# A nanobody against the DsrE protein of Lactiplantibacillus

The surface this nanobody covers is made of two helical stretches and the loops that follow them, with small and medium hydrophobic side chains lying among glutamines. It belongs to the sulfur reduction protein DsrE from Lactiplantibacillus.

Target sequence: MTNLVVHVDEPAKVAMAISNVQNFVAVRPTSTVVVVVNGPAITTLTTSAWDALRQALPQVEIDACHNAMASHQISKAQLPSTVTIVPAGVVRIADLQAEGYAYLRP

Starting nanobody: QVQLQESGGGLVQPGGSLRLSCIASGRLSSILQIGWFRQVPGKERTFVSGILPGGGATYYVNSVKGRFTISRDRAKNTVYLQMNSLKPEDTAVYYCAAYDIEEIVLYWGQGTQVTVSS

Predicted structure:
Amino acid sequence: MTNLVVHVDEPAKVAMAISNVQNFVAVRPTSTVVVVVNGPAITTLTTSAWDALRQALPQVEIDACHNAMASHQISKAQLPSTVTIVPAGVVRIADLQAEGYAYLRP
Amino acid sequence: QVQLQESGGGLVQPGGSLRLSCIASGRLSSILQIGWFRQVPGKERTFVSGILPGGGATYYVNSVKGRFTISRDRAKNTVYLQMNSLKPEDTAVYYCAAYDIEEIVLYWGQGTQVTVSS
Repeated sequence: MTNLVVHVDEPAKVAMAISNVQNFVAVRPTSTVVVVVNGPAITTLTTSAWDALRQALPQVEIDACHNAMASHQISKAQLPSTVTIVPAGVVRIADLQAEGYAYLRP
Repeated sequence: QVQLQESGGGLVQPGGSLRLSCIASGRLSSILQIGWFRQVPGKERTFVSGILPGGGATYYVNSVKGRFTISRDRAKNTVYLQMNSLKPEDTAVYYCAAYDIEEIVLYWGQGTQVTVSS
């Protein structure tokens, strides 16, 4: 079974990332999907852009890079409780790839 | 449009069982997952269980694994949630929801009350 890490670092790519996740889950429903959000895309986690995906497919983990949050002055209180905060997005991605996750950057 | 109608809620003692039903109608071709959520007053709705079309993969929040079973009757466009070994903490309004991947929205039913009380 192939697990997937989706790296979203550009706000303009959020819609494509959601589409990719939906398609992957439809074809590979038992695989694990982790979305890691860093860079400028971190600001989209304070908007409604991720709400339907986050609520509907909670088996999809959405990770927020703490360093990106700090750079954009985003606190934990501004994020939905179901978003996981990780110390550094790049480290999370590297660790998942070391565990055999396939990497996708939309 | 997608319409969802829940039924099967009620009052039950701890250790008891209930079966919830969700009848889905309307345009279902873009629905990836139908599932159950629950809401305790003053808190947001939280995921309980979901099932993908075709009766394949199922998902559960950890607190209900082994006690709840989601299933689907495709001929009736109905999703069921069998709730066994019910506990007081399962008390909530249960909502059926359908995730539309074309519109990227959840469609919600009106909810059915489940109360687990001695």

Every interface here is generated by a model, and every effect on binding is predicted, not measured. Numbering runs sequentially along each chain, without an antibody scheme. Each variant is compared with the parent sequence, meaning the best design up to that point.

## The edges of the interface

Q: Binder Leu32, in CDR1, rests against target Ala26 and Leu57. What does Leu32Tyr do?

A: It is expected to reduce affinity greatly, and the model finds no reliable placement for the nanobody. A long ring with a polar tip may fit poorly where a compact aliphatic group sits.

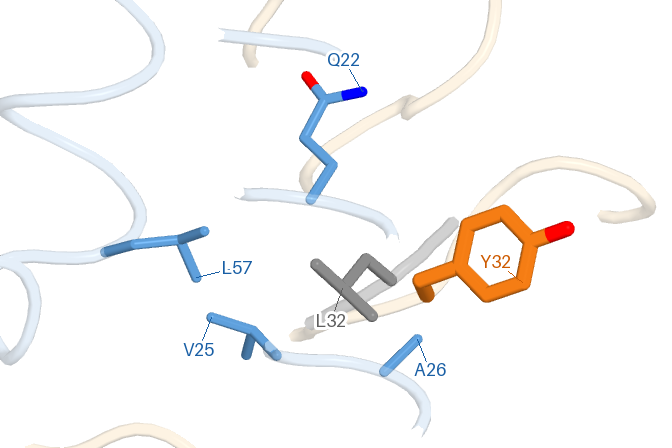
Leu32Tyr on the parent's pose, with the old side chain gray, the new one orange and target Gln22, Val25, Ala26 and Leu57 blue. These views use one predicted model apiece and draw its polar contacts as dashes; only those that persist from model to model count as bonds in the text.

Q: In CDR2, binder Tyr59 hydrogen-bonds to the backbone of target Pro29 and leans on target Gln59. How does Tyr59Trp compare?

A: Predicted affinity is about the same, so the parent sequence stays. Tryptophan lies against both residues without the hydrogen bond, while binder Gln33 loses its contact with target Leu57 and its bond to Gln59. Aromatic packing may make up for these losses.

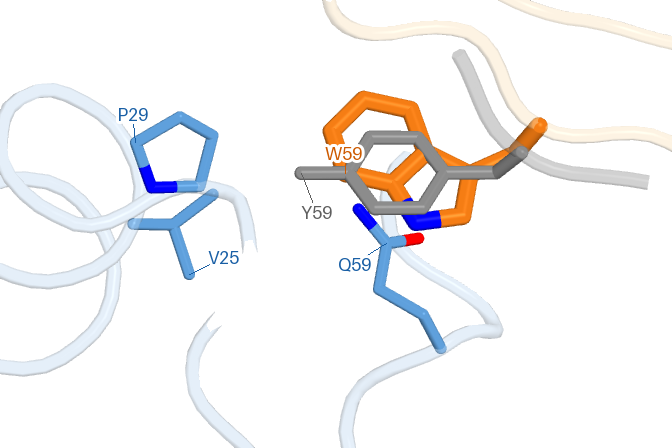
Tyr59Trp beside target Val25, Pro29 and Gln59.

Q: Binder Ile104, in CDR3, meets target Ile18. What happens with Ile104Met?

A: The variant underperforms badly in silico, and its binding mode is uncertain. Both side chains are hydrophobic, so the rigid, branched shape of isoleucine may be what counts.

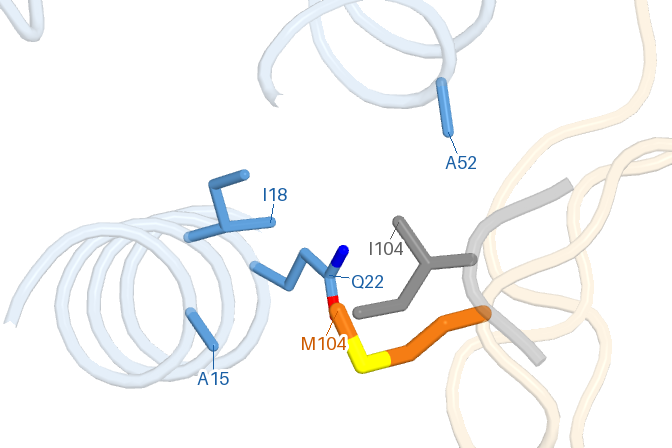
Ile104Met near target Ala15, Ile18, Gln22 and Ala52.

## CDR3 and the two helices

Q: Binder Tyr99, in CDR3, hydrogen-bonds to target Gln22 and nestles against Gln22, Ala52, Ala56 and Leu57. Tyr59 still meets target Pro29 and Gln59. How does Tyr59Ile + Tyr99Ile fare?

A: It comes out far behind in the prediction, with no dependable complex. Two rings and their hydroxyls disappear together, so the loss cannot be assigned to either position.

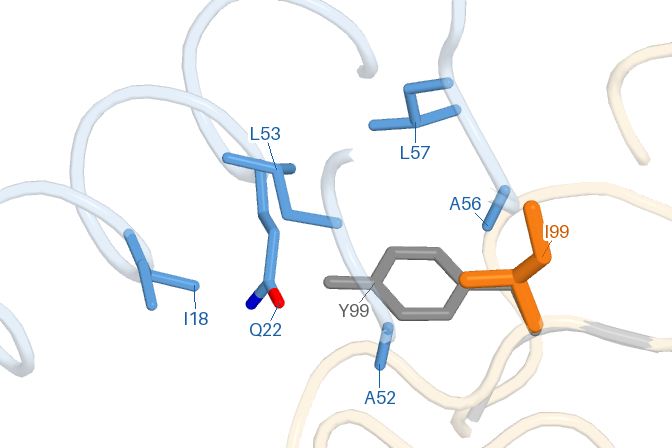
Tyr99Ile on the parent's pose, with target Gln22, Ala52, Ala56 and Leu57.

Q: What about Tyr99Met alone, at the same spot between target Gln22 and Ala56?

A: This is a much poorer predicted binder, and the model cannot settle on an arrangement. Methionine is hydrophobic, but probably replaces neither the flat ring nor its bond to Gln22.

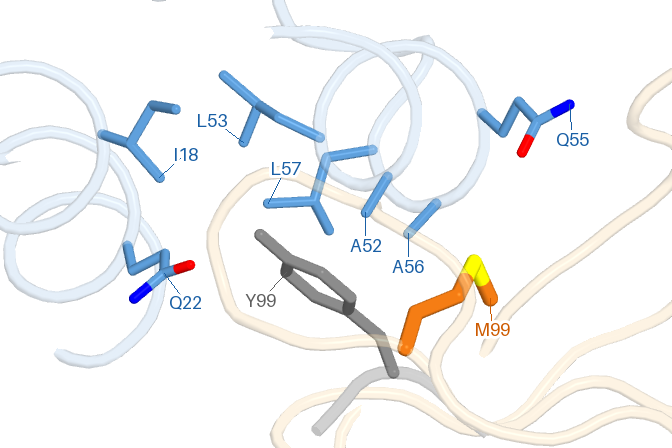
Tyr99Met on the parent's pose, among target Gln22, Ala52, Gln55 and Ala56.

Q: Binder Val105 only grazes target Ala52, whereas Tyr99 reaches both helices. What follows from Tyr99Ser + Val105Glu?

A: A steep drop in affinity is expected, and the docking is unreliable. Serine's hydroxyl is probably too close to the backbone to stand in for tyrosine's. Glutamate also brings charge near a nonpolar residue, and the two effects cannot be separated.

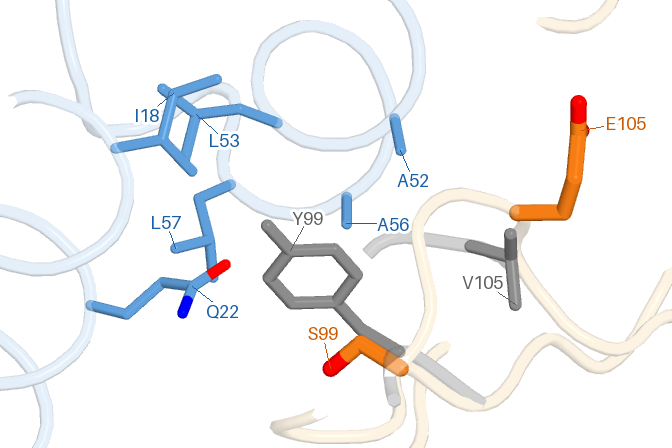
Tyr99Ser + Val105Glu on the parent's pose, near target Gln22, Ala52 and Ala56.

Q: Tyr99Trp offers a larger ring to the residues tyrosine touches, target Gln22, Ala52, Ala56 and Leu57. What is the result?

A: It underperforms by a wide margin in silico and has no well-defined position on the target. The indole may be too broad, and its hydrogen-bond donor sits in a different place.

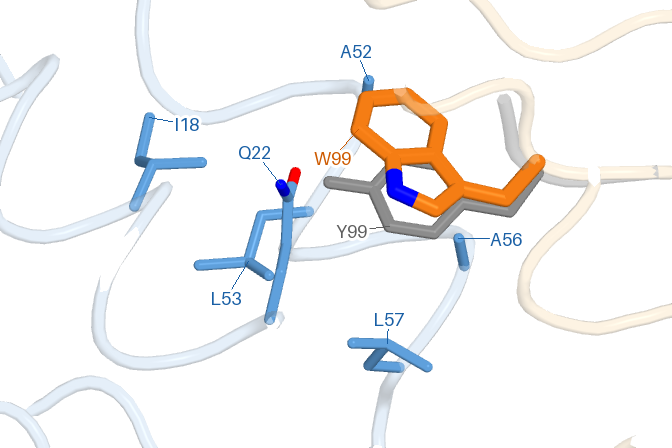
Tyr99Trp on the parent's pose, with target Gln22, Ala52, Leu53 and Leu57.

Q: Binder Leu106, in CDR3, covers target Gln55 and Ala56, and Tyr59 contacts target Pro29 and Gln59. Where does Tyr59Glu + Leu106Tyr land?

A: Far behind in the prediction, without a trustworthy binding mode. Glutamate removes the aromatic surface that tryptophan preserves, and tyrosine may crowd the helix. Either or both could be responsible.

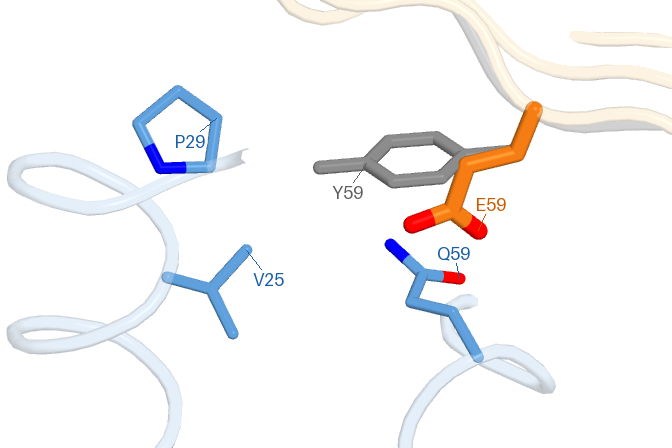
Tyr59Glu on the parent's pose, beside target Val25, Pro29 and Gln59.

## Around the target's Ala56 and Ala26

Q: Binder Gln33, in CDR1, hydrogen-bonds to target Gln59 and the backbone of Ala56, and touches Leu57. What does Gln33Met do?

A: It is expected to enhance affinity, and it becomes the parent sequence. Methionine gives up those contacts and lies against Ala56. Binder Tyr59 gains a hydrogen bond to target Gln59, while binder Ile101 loses its backbone bond to target Gln22. A nonpolar side chain may suit Ala56 better, since burying an amide means stripping away its water.

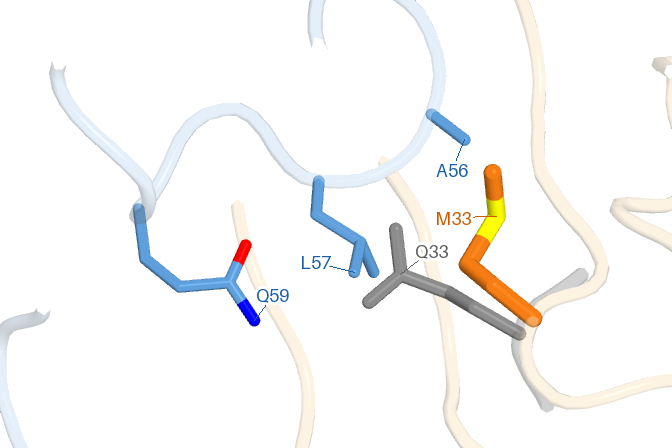
Gln33Met with target Ala56, Leu57 and Gln59.

Q: In this parent, binder Tyr99 keeps its earlier contacts and also reaches target Leu53. How does Tyr99Arg perform?

A: It is a far poorer predicted binder that the model cannot place with assurance. Arginine can donate hydrogen bonds, but its charge is probably costly among alanines and leucines.

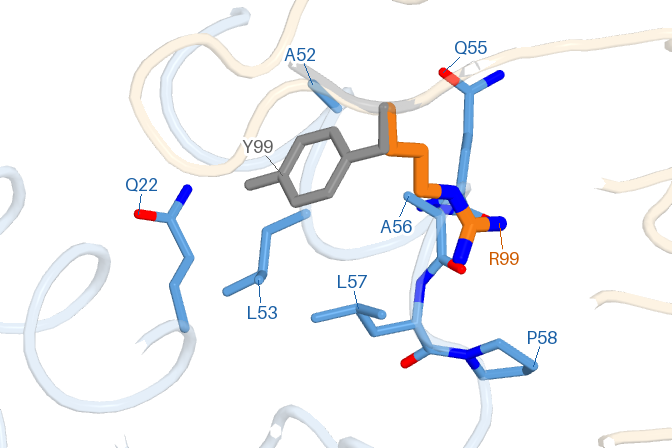
Tyr99Arg on the parent's pose, among target Gln22, Ala52, Leu53, Ala56 and Leu57.

Q: Neither binder Gly55 in CDR2 nor Glu103 in CDR3 touches the target consistently. What comes of Gly55Ser + Glu103Ala?

A: The variant outperforms the parent in silico, and both substitutions are carried forward. Ser55 brushes target Ala26 and Pro29, while Ala103 still makes no lasting contact. So little contact does not explain the gain. Loop shape or the removed charge might contribute, but neither substitution is tested alone.

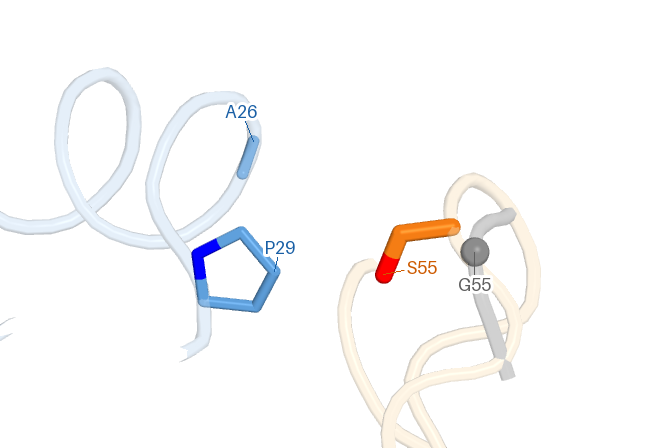
Gly55Ser near target Ala26 and Pro29.

Q: Binder Tyr99 still bonds to target Gln22 and lies against Ala52, Leu53, Ala56 and Leu57. What is the effect of Tyr99Gln?

A: Affinity is expected to fall sharply, and no convincing complex forms in the model. An amide could in principle bond with Gln22, so hydrogen-bonding ability without the ring appears insufficient.

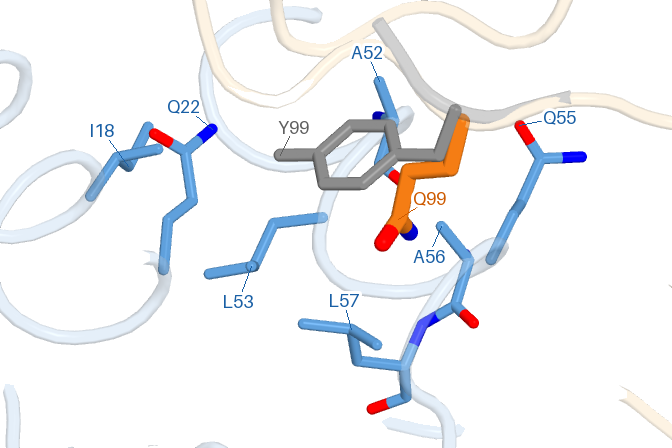
Tyr99Gln on the parent's pose, with target Gln22, Ala52, Ala56 and Leu57.

Q: Tyr99Phe presents the same ring to those target residues, minus the hydroxyl. How does it rank?

A: It too comes out far behind in the prediction, its placement in doubt. Because only the hydroxyl is removed, this is the clearest sign that the bond to target Gln22 matters. The site seems to need ring and hydroxyl together.

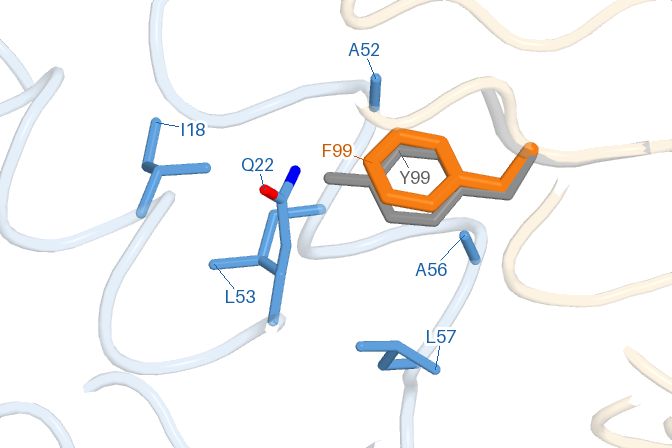
Tyr99Phe on the parent's pose, near target Gln22, Ala52, Leu53 and Ala56.

## The target's Pro29 loop and the helix face beside it

Q: Binder Leu52, in CDR2, now makes only glancing contact with target Val25 and Pro29. What does Leu52Lys bring?

A: A large expected reduction in affinity, with an unresolved binding mode. The light contacts hardly account for this, although lysine may put a charge in nonpolar surroundings or unsettle CDR2.

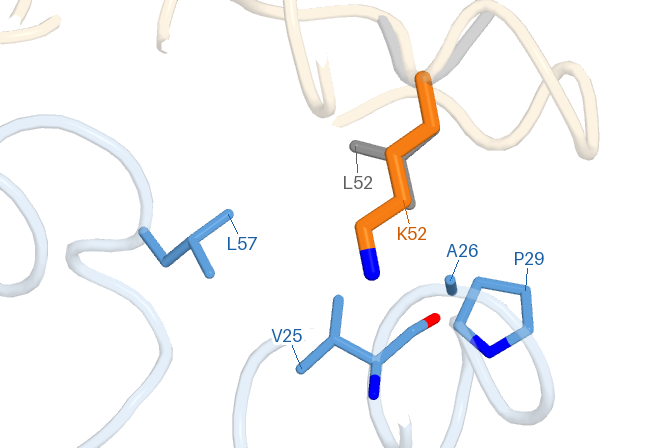
Leu52Lys on the parent's pose, beside target Val25, Ala26, Pro29 and Leu57.

Q: Binder Ala57, in CDR2, sits against target Pro29, and Tyr99 spans target Gln22 and the opposite helix. How does Ala57Phe + Tyr99Arg do?

A: It underperforms heavily in silico, and the model gives no firm orientation. Tyr99Arg alone already causes a large predicted loss, so this says little about phenylalanine at position 57.

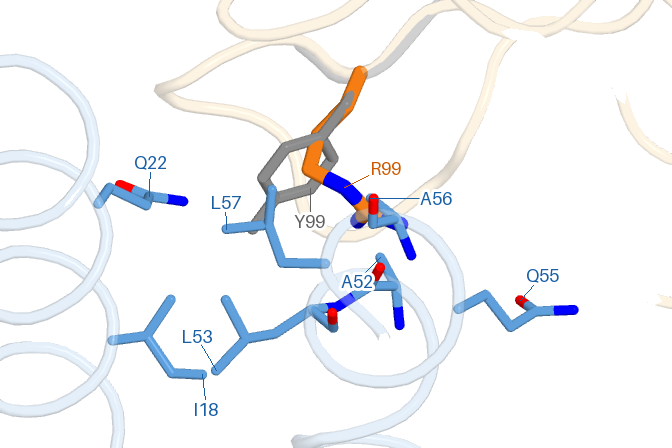
Tyr99Arg on the parent's pose, with target Gln22, Ala52, Gln55 and Ala56.

Q: What happens when Ala57Tyr alone replaces the methyl group facing target Pro29?

A: The result is a better predicted binder and the new parent sequence. Tyr57 lies against target Pro29 and extends to Thr30. Aromatic rings often stack well on proline, which may explain the gain.

Other contacts shift too. Binder Tyr59 trades its hydrogen bond to the backbone of target Pro29 for one to the backbone of Ala56, and picks up Pro58. Binder Leu32 loses target Leu57, and binder Leu106 loses target Ala56.

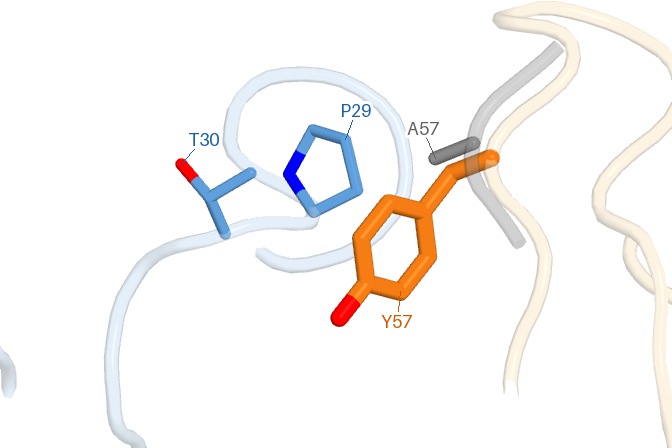
Ala57Tyr with target Pro29 and Thr30.

Q: Binder Tyr99 now contacts target Gln22, Ala52 and Ala56, keeping its hydrogen bond, and Val105 skims Ala52. What about Tyr99Asn + Val105Asn?

A: The pair is expected to reduce affinity severely, leaving the complex ill-defined. Asparagine is probably too short to do tyrosine's job, though the change at position 105 may share the blame.

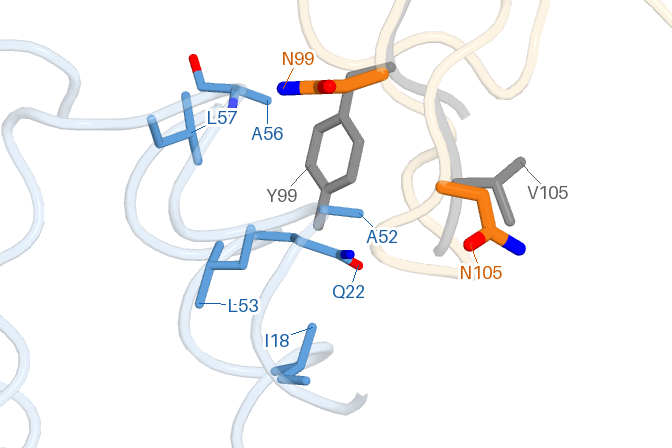
Tyr99Asn + Val105Asn on the parent's pose, near target Gln22, Ala52 and Ala56.

Q: With binder Tyr99 bonded to target Gln22 and resting on Ala52 and Ala56, how does Tyr99Trp fare in this parent?

A: Once more it falls far behind in the prediction and cannot be positioned reliably. The substitutions gained elsewhere apparently do not relax the need for tyrosine's geometry.

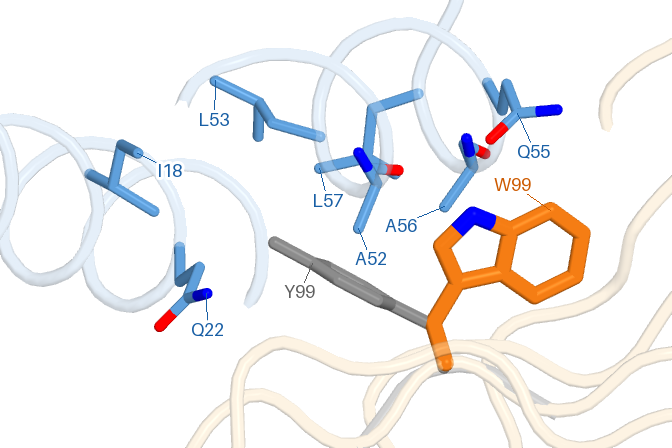
Tyr99Trp on the parent's pose, among target Ile18, Gln22, Ala52 and Ala56.

## The whole interface

The best design overall carries Gln33Met + Gly55Ser + Ala57Tyr + Glu103Ala. It is a far better predicted binder than the starting nanobody, and its interface is modelled with confidence.

Final sequence: QVQLQESGGGLVQPGGSLRLSCIASGRLSSILMIGWFRQVPGKERTFVSGILPGSGYTYYVNSVKGRFTISRDRAKNTVYLQMNSLKPEDTAVYYCAAYDIEAIVLYWGQGTQVTVSS

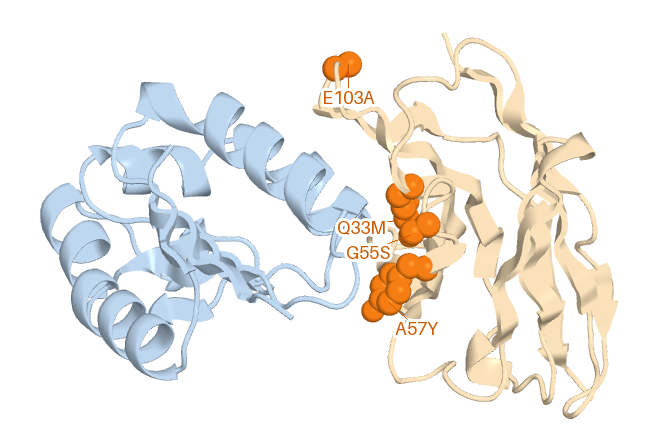
The final complex, with the target pale blue, the binder pale orange and the side chains that differ from the start as orange spheres.

At the center, the predictions favor binder Tyr99, bonded to target Gln22 and lying against Ala52 and Ala56. Every variant that replaces it fares far worse, even with phenylalanine.

Along the helices, they favor nonpolar binder side chains of moderate size: Leu32 on target Gln22 and Ala26, Met33 on Ala56, and Ile104 on Ile18. Binder Ile101 and Leu106 add contacts with target Gln22 and Gln55. Framework Phe37 and Phe47 cover target Gln55 and Pro58, though neither is varied.

At the target's loops, they favor aromatic rings: binder Tyr57 over Pro29 and Thr30, and binder Tyr59 by Pro58 and Gln59. Tryptophan does about as well at position 59 in the starting design. Binder Ser55 and Ala103 are supported only as a pair.

The predictions argue against tyrosine at binder position 32, methionine at 104, lysine at 52 and any tested replacement of Tyr99. They also suggest judging hydrogen bonds individually, since those of binder Gln33 can be given up with a predicted gain, while the one from Tyr99 appears essential.